Side-chain replacements in a nanobody against a tautomerase family protein

The target is a tautomerase family protein from Enterobacterales, possibly a single domain of it: MPVFTVTLRSTGTLDKKRISAAIHAATITTGYPHNDLFQRFISLDDDSLYVDPTYPDLESPRSANFVLIEAVLSSGSPDARKHLLLESLVHELGLIGVDSNDLMVLFSEIDRLNSSFGGGRRASPVSMSQ

The starting binder is a nanobody (VHH): QVQLVESGGGLVQAGGSLRLSCAASGFIDNITWMGWYRQAPGKQRELVAAILKDGSIFYADFVKGRFTISRGNAKNTVYLQMNSLSVEDTAVYYCATMAKVPGSNRRVFYWGQGTQVTVSS

Predicted complex (target, then binder):
């Protein structure tokens, strides 16, 4: 069930279609179903996106190809699964030229049973292999 | 720069057990996790289990407590103990890892050759 929001600089050179494929490959590698594909992209001008070049711990500055990925996950995901997803995102995005120095990944968790994925119905329990 | 070699596959009766092994060699200093994947004929490769450097473990839902991933002492070896096997577990099982390339910020996937597991009814 990961739902991704990808924020890019409008002045960057990254291909959204390639990023989408890389994220999807990472979710499959992490054991999510192949048809679990929910992503949205936001391109922002410099007046709408402020990014510190190195905070908190980078030794070299972020570039115009900065990527923010926010993933909404179902609560109760094991830490190991989240760590594997992060590693897989770094890997797949690296293959298409996204430097890990430019990549910020944040996870948030939601209560699946208080959510709807459509039809006005609350989502089913996680036992369905997500 | 990393080599993975699987062993321990074979033919087993339903309800039986197998233990898979994977040994990593080469430039292994930067391995952050090791895991097992499987691919049945006509199906996509799927994650079975992973163990991270900090010892945390993840299992796919279909494992349902039947399999156990573990790490060997002082070796870059992982094991997959597979119990209560059924016909649906028939697949080629692959060891996988991700490691940093020396002198680079890139991390890359490495895959073993695979070991066949066949479960007969």
């Amino acid at each position: 069930m990961p739902v991704f929001t990808v924020t890019l600089r409008s002045t960057g050179t990254l291909d959204k279609k390639r990023i989408s494929a890389a994220i999807h490959a990472a979710t499959i590698t992490t054991g999510y179903p192949h048809n679990d594909l929910f992503q949205r992209f936001i391109s922002l001008d410099d007046d709408s996106l402020y990014v510190d070049p190195t905070y908190p711990d980078l030794e070299s500055p972020r570039s115009a190809n900065f990527v923010l990925i926010e993933a909404v996950l179902s609560s109760g995901s094991p830490d190991a699964r989240k760590h594997l997803l992060l590693e897989s995102l770094v890997h797949e995005l690296g293959l298409i030229g996204v430097d890990s120095n430019d990549l910020m990944v944040l996870f948030s968790e939601i209560d699946r049973l208080n959510s709807s994925f459509g039809g006005g119905r609350r989502a089913s329990p996680v036992s369905m292999s997500q | 720069q990393v080599q993975l070699v699987e062993s321990g596959g074979g033919l087993v009766q339903a309800g039986g057990s197998l233990r898979l092994s994977c040994a990593a060699s080469g430039f292994i200093d930067n391995i952050t996790w090791m895991g097992w994947y499987r691919q049945a004929p006509g199906k996509q490769r799927e994650l079975v289990a992973a163990i991270l450097k900090d010892g945390s473990i993840f299992y796919a839902d279909f494992v349902k407590g039947r399999f156990t991933i573990s790490r060997g002492n002082a070796k870059n070896t992982v094991y997959l103990q597979m119990n209560s096997l059924s016909v649906e577990d028939t697949a080629v099982y692959y060891c996988a890892t991700m490691a940093k390339v020396p002198g680079s910020n890139r991390r890359v996937f490495y895959w073993g050759q695979g070991t066949q597991v066949t479960v007969s009814s």

The site centres on a helical stretch of the target, where nonpolar Ala80, Leu84 and Val90 lie among His83, Glu87, Ser88, His91 and Glu92. Thr29, Thr30, Pro78, Asp99 and Ser100 add to this surface. Residues are numbered sequentially along each chain, not by an antibody scheme. All structures and binding effects here are computed, so experiments might show otherwise.

The starting nanobody, which has no reliable placement on the target, is the current lead. The first variant changes its Thr32 to Ser in CDR1 and Phe58 to His in CDR2, and is predicted to bind more weakly. One replacement removes a methyl group and the other makes a ring smaller and more polar, but their effects cannot be separated.

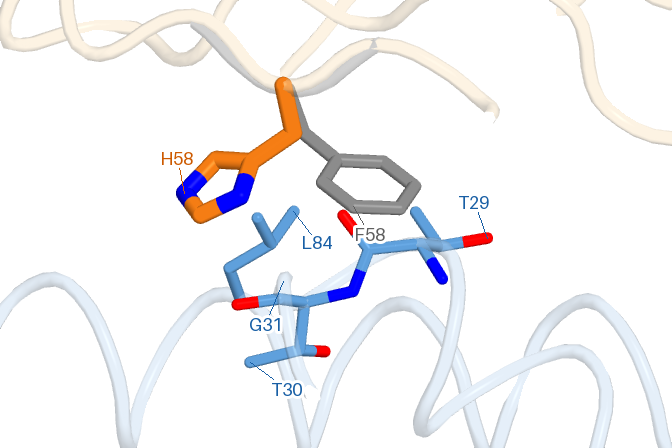
Phe58 to His near target Thr29, Thr30 and Leu84, with the old side chain gray, the new one orange and target residues blue. Each close-up shows one of several predicted models, with close polar atoms joined by dashes; the discussion ignores those that don't recur across predictions.

Changing Thr32 to Asn alone also weakens the modelled interaction. An amide replaces a branched, hydroxyl-bearing side chain, with no dependable contacts to explain the cost.

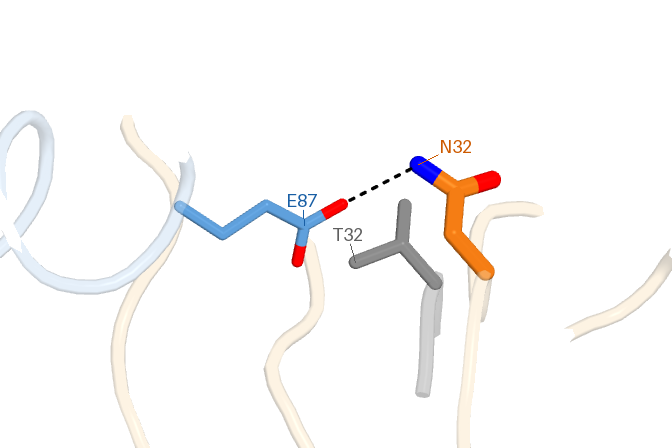
Thr32 to Asn beside target Glu87.

Leu52 to Tyr, in CDR2, leaves predicted affinity about the same. The larger, aromatic side chain does not settle the binder's placement, and leucine stays.

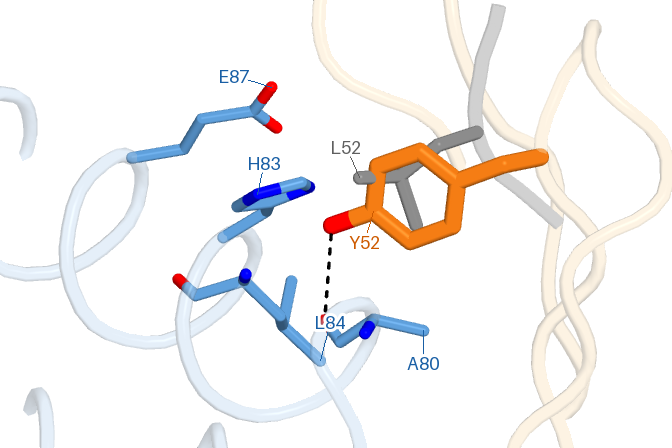
Leu52 to Tyr with target Ala80, His83, Leu84 and Glu87.

Pairing Ile57 to Thr with Phe58 to Gly is predicted to be harmless, and is not kept. CDR2 loses considerable nonpolar bulk, which may matter little while there is no well-defined interface to disrupt.

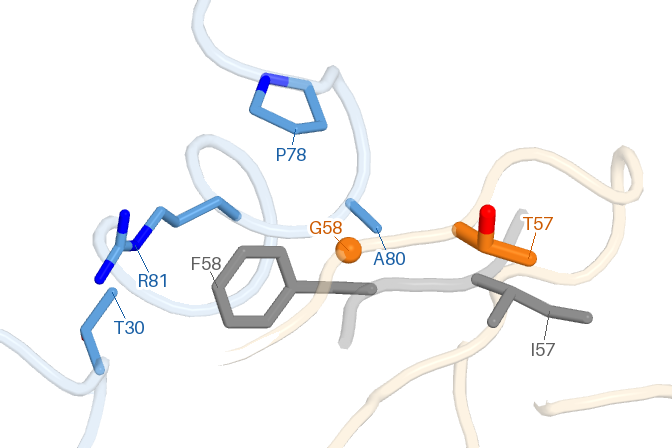
Ile57 to Thr and Phe58 to Gly near target Pro78, Ala80 and Arg81.

With Ser56 to Trp, predicted affinity decreases. A bulky indole may be hard to accommodate at this CDR2 position, though the uncertain geometry cannot confirm it.

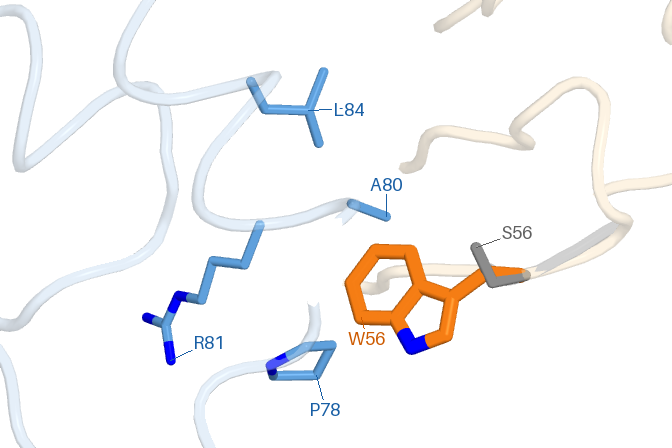
Ser56 to Trp with target Pro78, Ala80, Arg81 and Leu84.

Phe58 to Gln together with Asn105 to Lys, in CDR3, is predicted to destabilize the complex. The variant loses a ring and gains a positive charge, and either could be responsible.

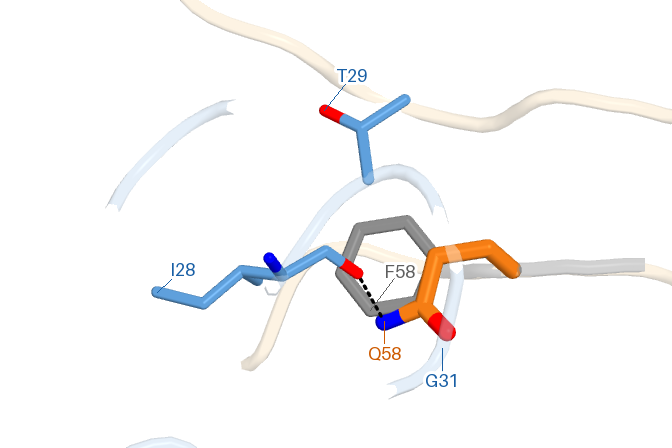
Phe58 to Gln near target Ile28, Thr29 and Gly31.

Met98 to Tyr, in CDR3, is predicted to be harmful. A rigid ring may fit less readily than a flexible chain, but no trustworthy contacts are available. The starting sequence remains the current lead.

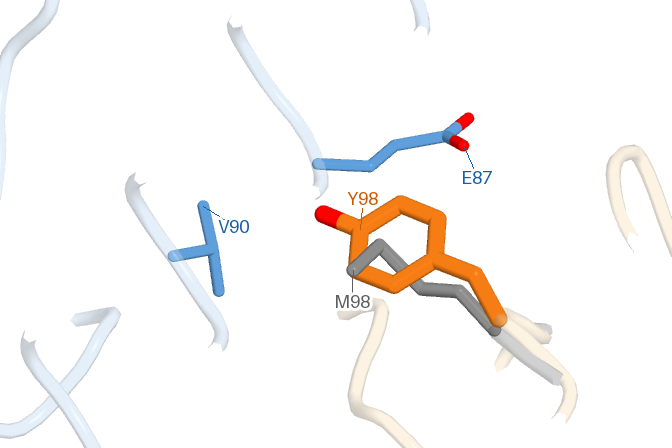
Met98 to Tyr with target Glu87 and Val90.

The next variant changes Arg107 to Phe and Phe109 to Arg in CDR3, and the modelled interaction gets stronger. The binder now takes a well-defined position. Its Phe107 rests against target Val90 and forms a backbone hydrogen bond with His91. Its Arg109 hydrogen-bonds to target Ser88, lies along His91 and makes a salt bridge with Glu92. The swap appears to match a ring to a nonpolar patch and a positive charge to a polar, acidic one, although neither replacement is tested alone. Both enter the current lead.

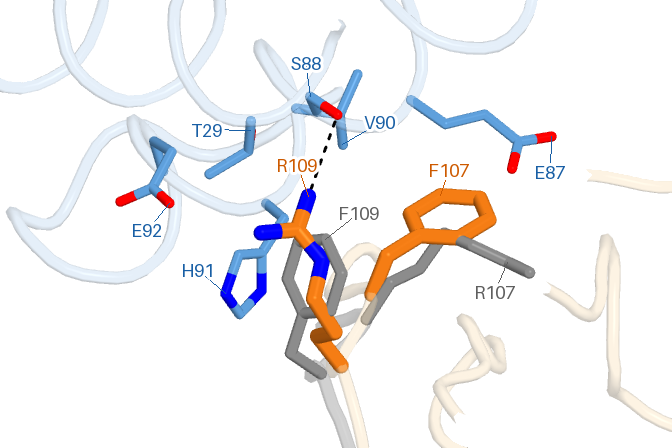
Arg107 to Phe and Phe109 to Arg with target Ser88, Val90, His91 and Glu92.

On this background, Phe58 to Gln with Phe107 to Gln is predicted to bind far more weakly. In the current lead, Phe58 sits against target Arg81 and Leu84, and Phe107 against Val90. Polar amides probably substitute poorly for such packing, and the binder's placement becomes uncertain again.

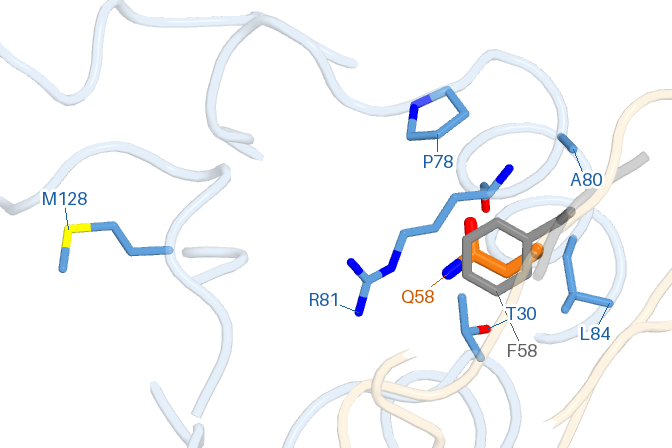
Phe58 to Gln among target Pro78, Ala80, Arg81 and Leu84.

Predicted affinity decreases when Phe58 to His is combined with Asn105 to Arg. Binder Asn105 touches and hydrogen-bonds to target Asp99, and has a backbone hydrogen bond with Ser100. Arginine might seem a natural partner for aspartate, yet the variant has no reliable binding geometry, and the blame cannot be assigned to either replacement.

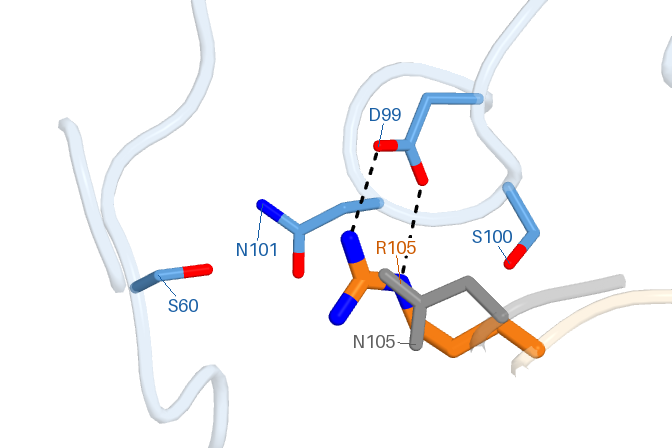
Asn105 to Arg near target Asp99, Ser100 and Asn101.

Phe58 to Gly by itself is predicted to destabilize the complex greatly. The ring that met target Arg81 and Leu84 is gone, as is the defined placement. This isolates Phe58 as important, probably for its packing, though glycine may also loosen the backbone. The same replacement looked harmless alongside Ile57 to Thr, which suggests that a residue's value may show only once an interface has formed.

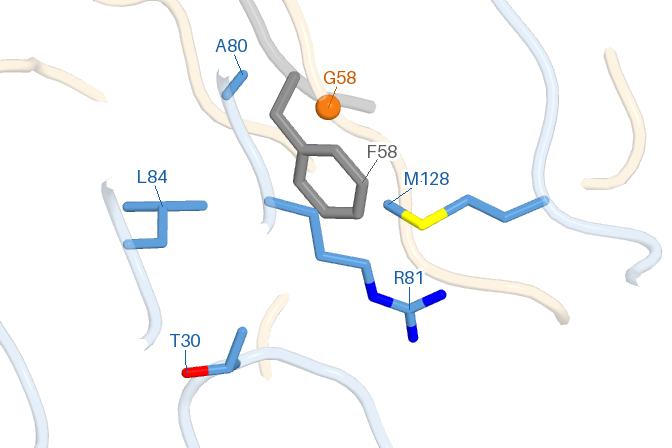
Phe58 to Gly with target Ala80, Arg81 and Leu84.

With Phe58 to Lys and Arg109 to Asn, the modelled interaction gets much weaker. Lysine would bring a positive charge near target Arg81, while short, neutral asparagine cannot keep the salt bridge to Glu92. Both explanations are inferences, since the variant cannot be placed with confidence.

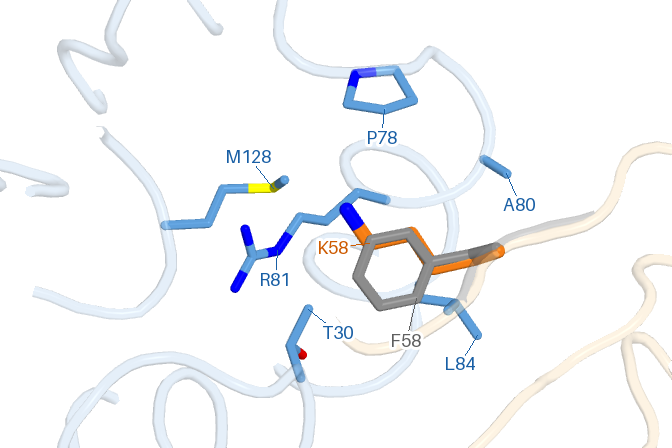
Phe58 to Lys among target Pro78, Arg81 and Leu84.

Val108 to Ile, in CDR3, makes no appreciable difference to predicted affinity. Either side chain only grazes target His91, so the extra carbon seems to have little to do. Binder Phe58 picks up a contact with target Pro78, but the current lead keeps its valine.

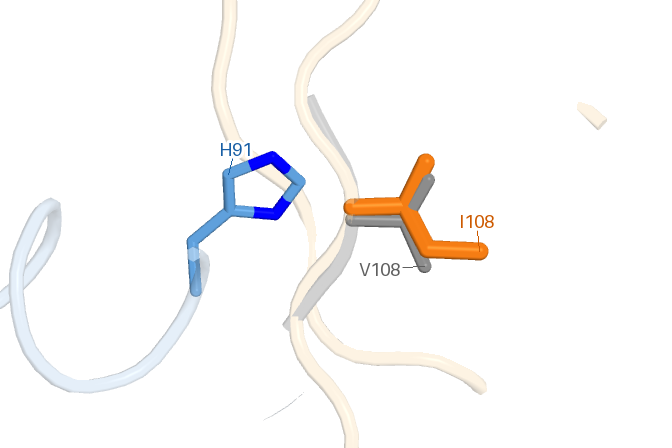
Val108 to Ile beside target His91.

Ala50 to Ser in CDR2, combined with Arg109 to Phe, is predicted to be very harmful. Serine adds a hydroxyl where alanine touches target Leu84, and phenylalanine cannot reproduce arginine's polar bonds to Ser88 and Glu92. The placement becomes unreliable even with Phe107 present, which is consistent with a role for Arg109 but does not isolate it.

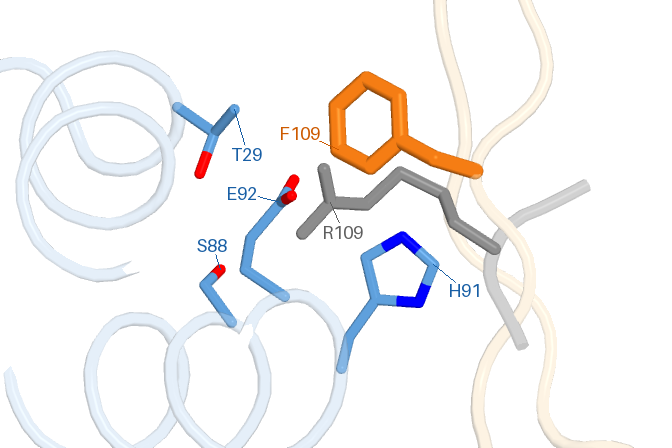
Arg109 to Phe with target Thr29, Ser88, His91 and Glu92.

A variant carrying Trp33 to His, in CDR1, is predicted to bind much more tightly. Like tryptophan, histidine lies against target Leu84 and hydrogen-bonds to Glu87. Elsewhere, binder Phe58 gains contact with target Pro78, and binder Asn105 loses its hydrogen bond to Asp99. These shifts do not explain so large a gain, especially as the Pro78 contact also appeared with Val108 to Ile. Perhaps the smaller ring does the same job with less crowding. His33 joins the current lead.

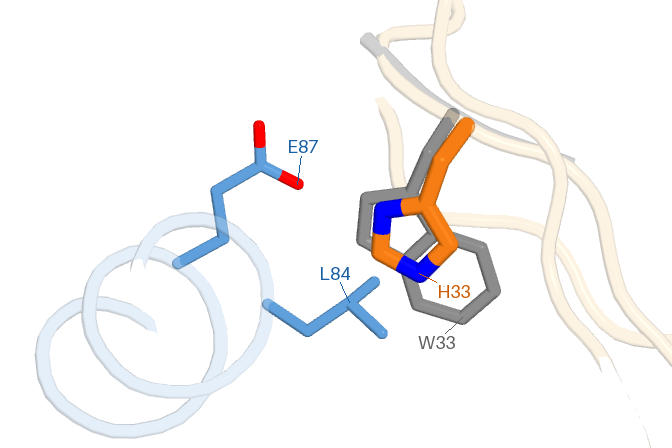
Trp33 to His with target Leu84 and Glu87.

With Met98 to Ile, predicted affinity increases. Both side chains press against target Glu87 and His91, so the differences in contacts lie elsewhere. Binder Leu47 now reaches target Leu84, Phe58 reaches Ala80, and Asn105 regains its hydrogen bond to Asp99. Meanwhile binder Thr32, Gln44 and Ala50 lose packing against target Glu87, His34 and Leu84, respectively. Compact, branched isoleucine may seat the binder better than flexible methionine or bulky tyrosine, and it is kept.

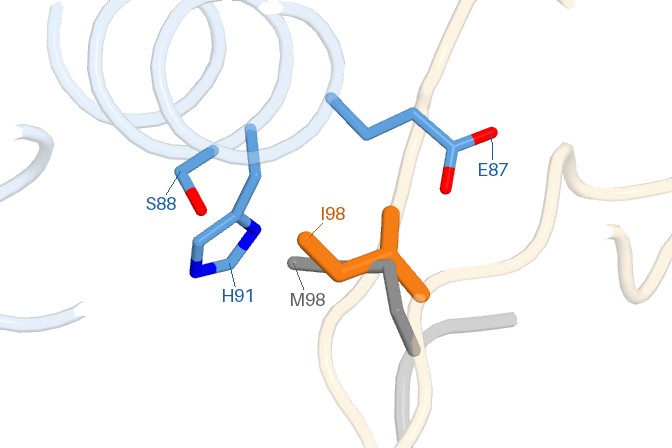
Met98 to Ile near target Glu87, Ser88 and His91.

The best design overall carries Trp33 to His, Met98 to Ile, Arg107 to Phe and Phe109 to Arg. It has a confidently modelled interface and is predicted to bind far more tightly than the start. Its sequence is: QVQLVESGGGLVQAGGSLRLSCAASGFIDNITHMGWYRQAPGKQRELVAAILKDGSIFYADFVKGRFTISRGNAKNTVYLQMNSLSVEDTAVYYCATIAKVPGSNRFVRYWGQGTQVTVSS

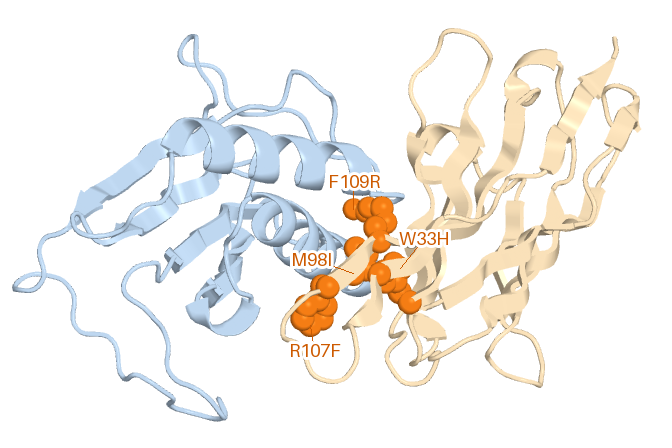
The final complex, with the target pale blue, the binder pale orange and the replaced side chains as orange spheres.

For this target, the predictions favor a binder that combines nonpolar packing with well-placed polar groups along the helix. In CDR2, they favor phenylalanine at 58 against target Pro78, Ala80 and Arg81, with Leu52 and a small Ser56 also meeting Ala80. In CDR1, they favor histidine over tryptophan at 33, facing target Leu84 and Glu87, while Thr32 hydrogen-bonds to His83 and Glu87. In CDR3, they favor a compact aliphatic residue at 98, along with the pairing of an aromatic ring at 107, against target Val90, and arginine at 109. That arginine ends up contacting target Thr29, Ser88 and His91 without the Glu92 salt bridge, so its reach and hydrogen bonding may matter more than that charge pair.

Binder Asn105 extends the modelled interface to target Asp99 and Ser100. From the framework, Tyr37 meets target Thr29, Leu47 meets Thr30 and Leu84, and Asp61 meets Ser127 and Gln130. The predictions argue against removing the ring at binder position 58, placing large aromatics at 56 or 98, and using asparagine at 32. With less certainty, because these replacements came in pairs, they also disfavor polar residues at 58 or 107, positive charges at 105, and giving up arginine at 109.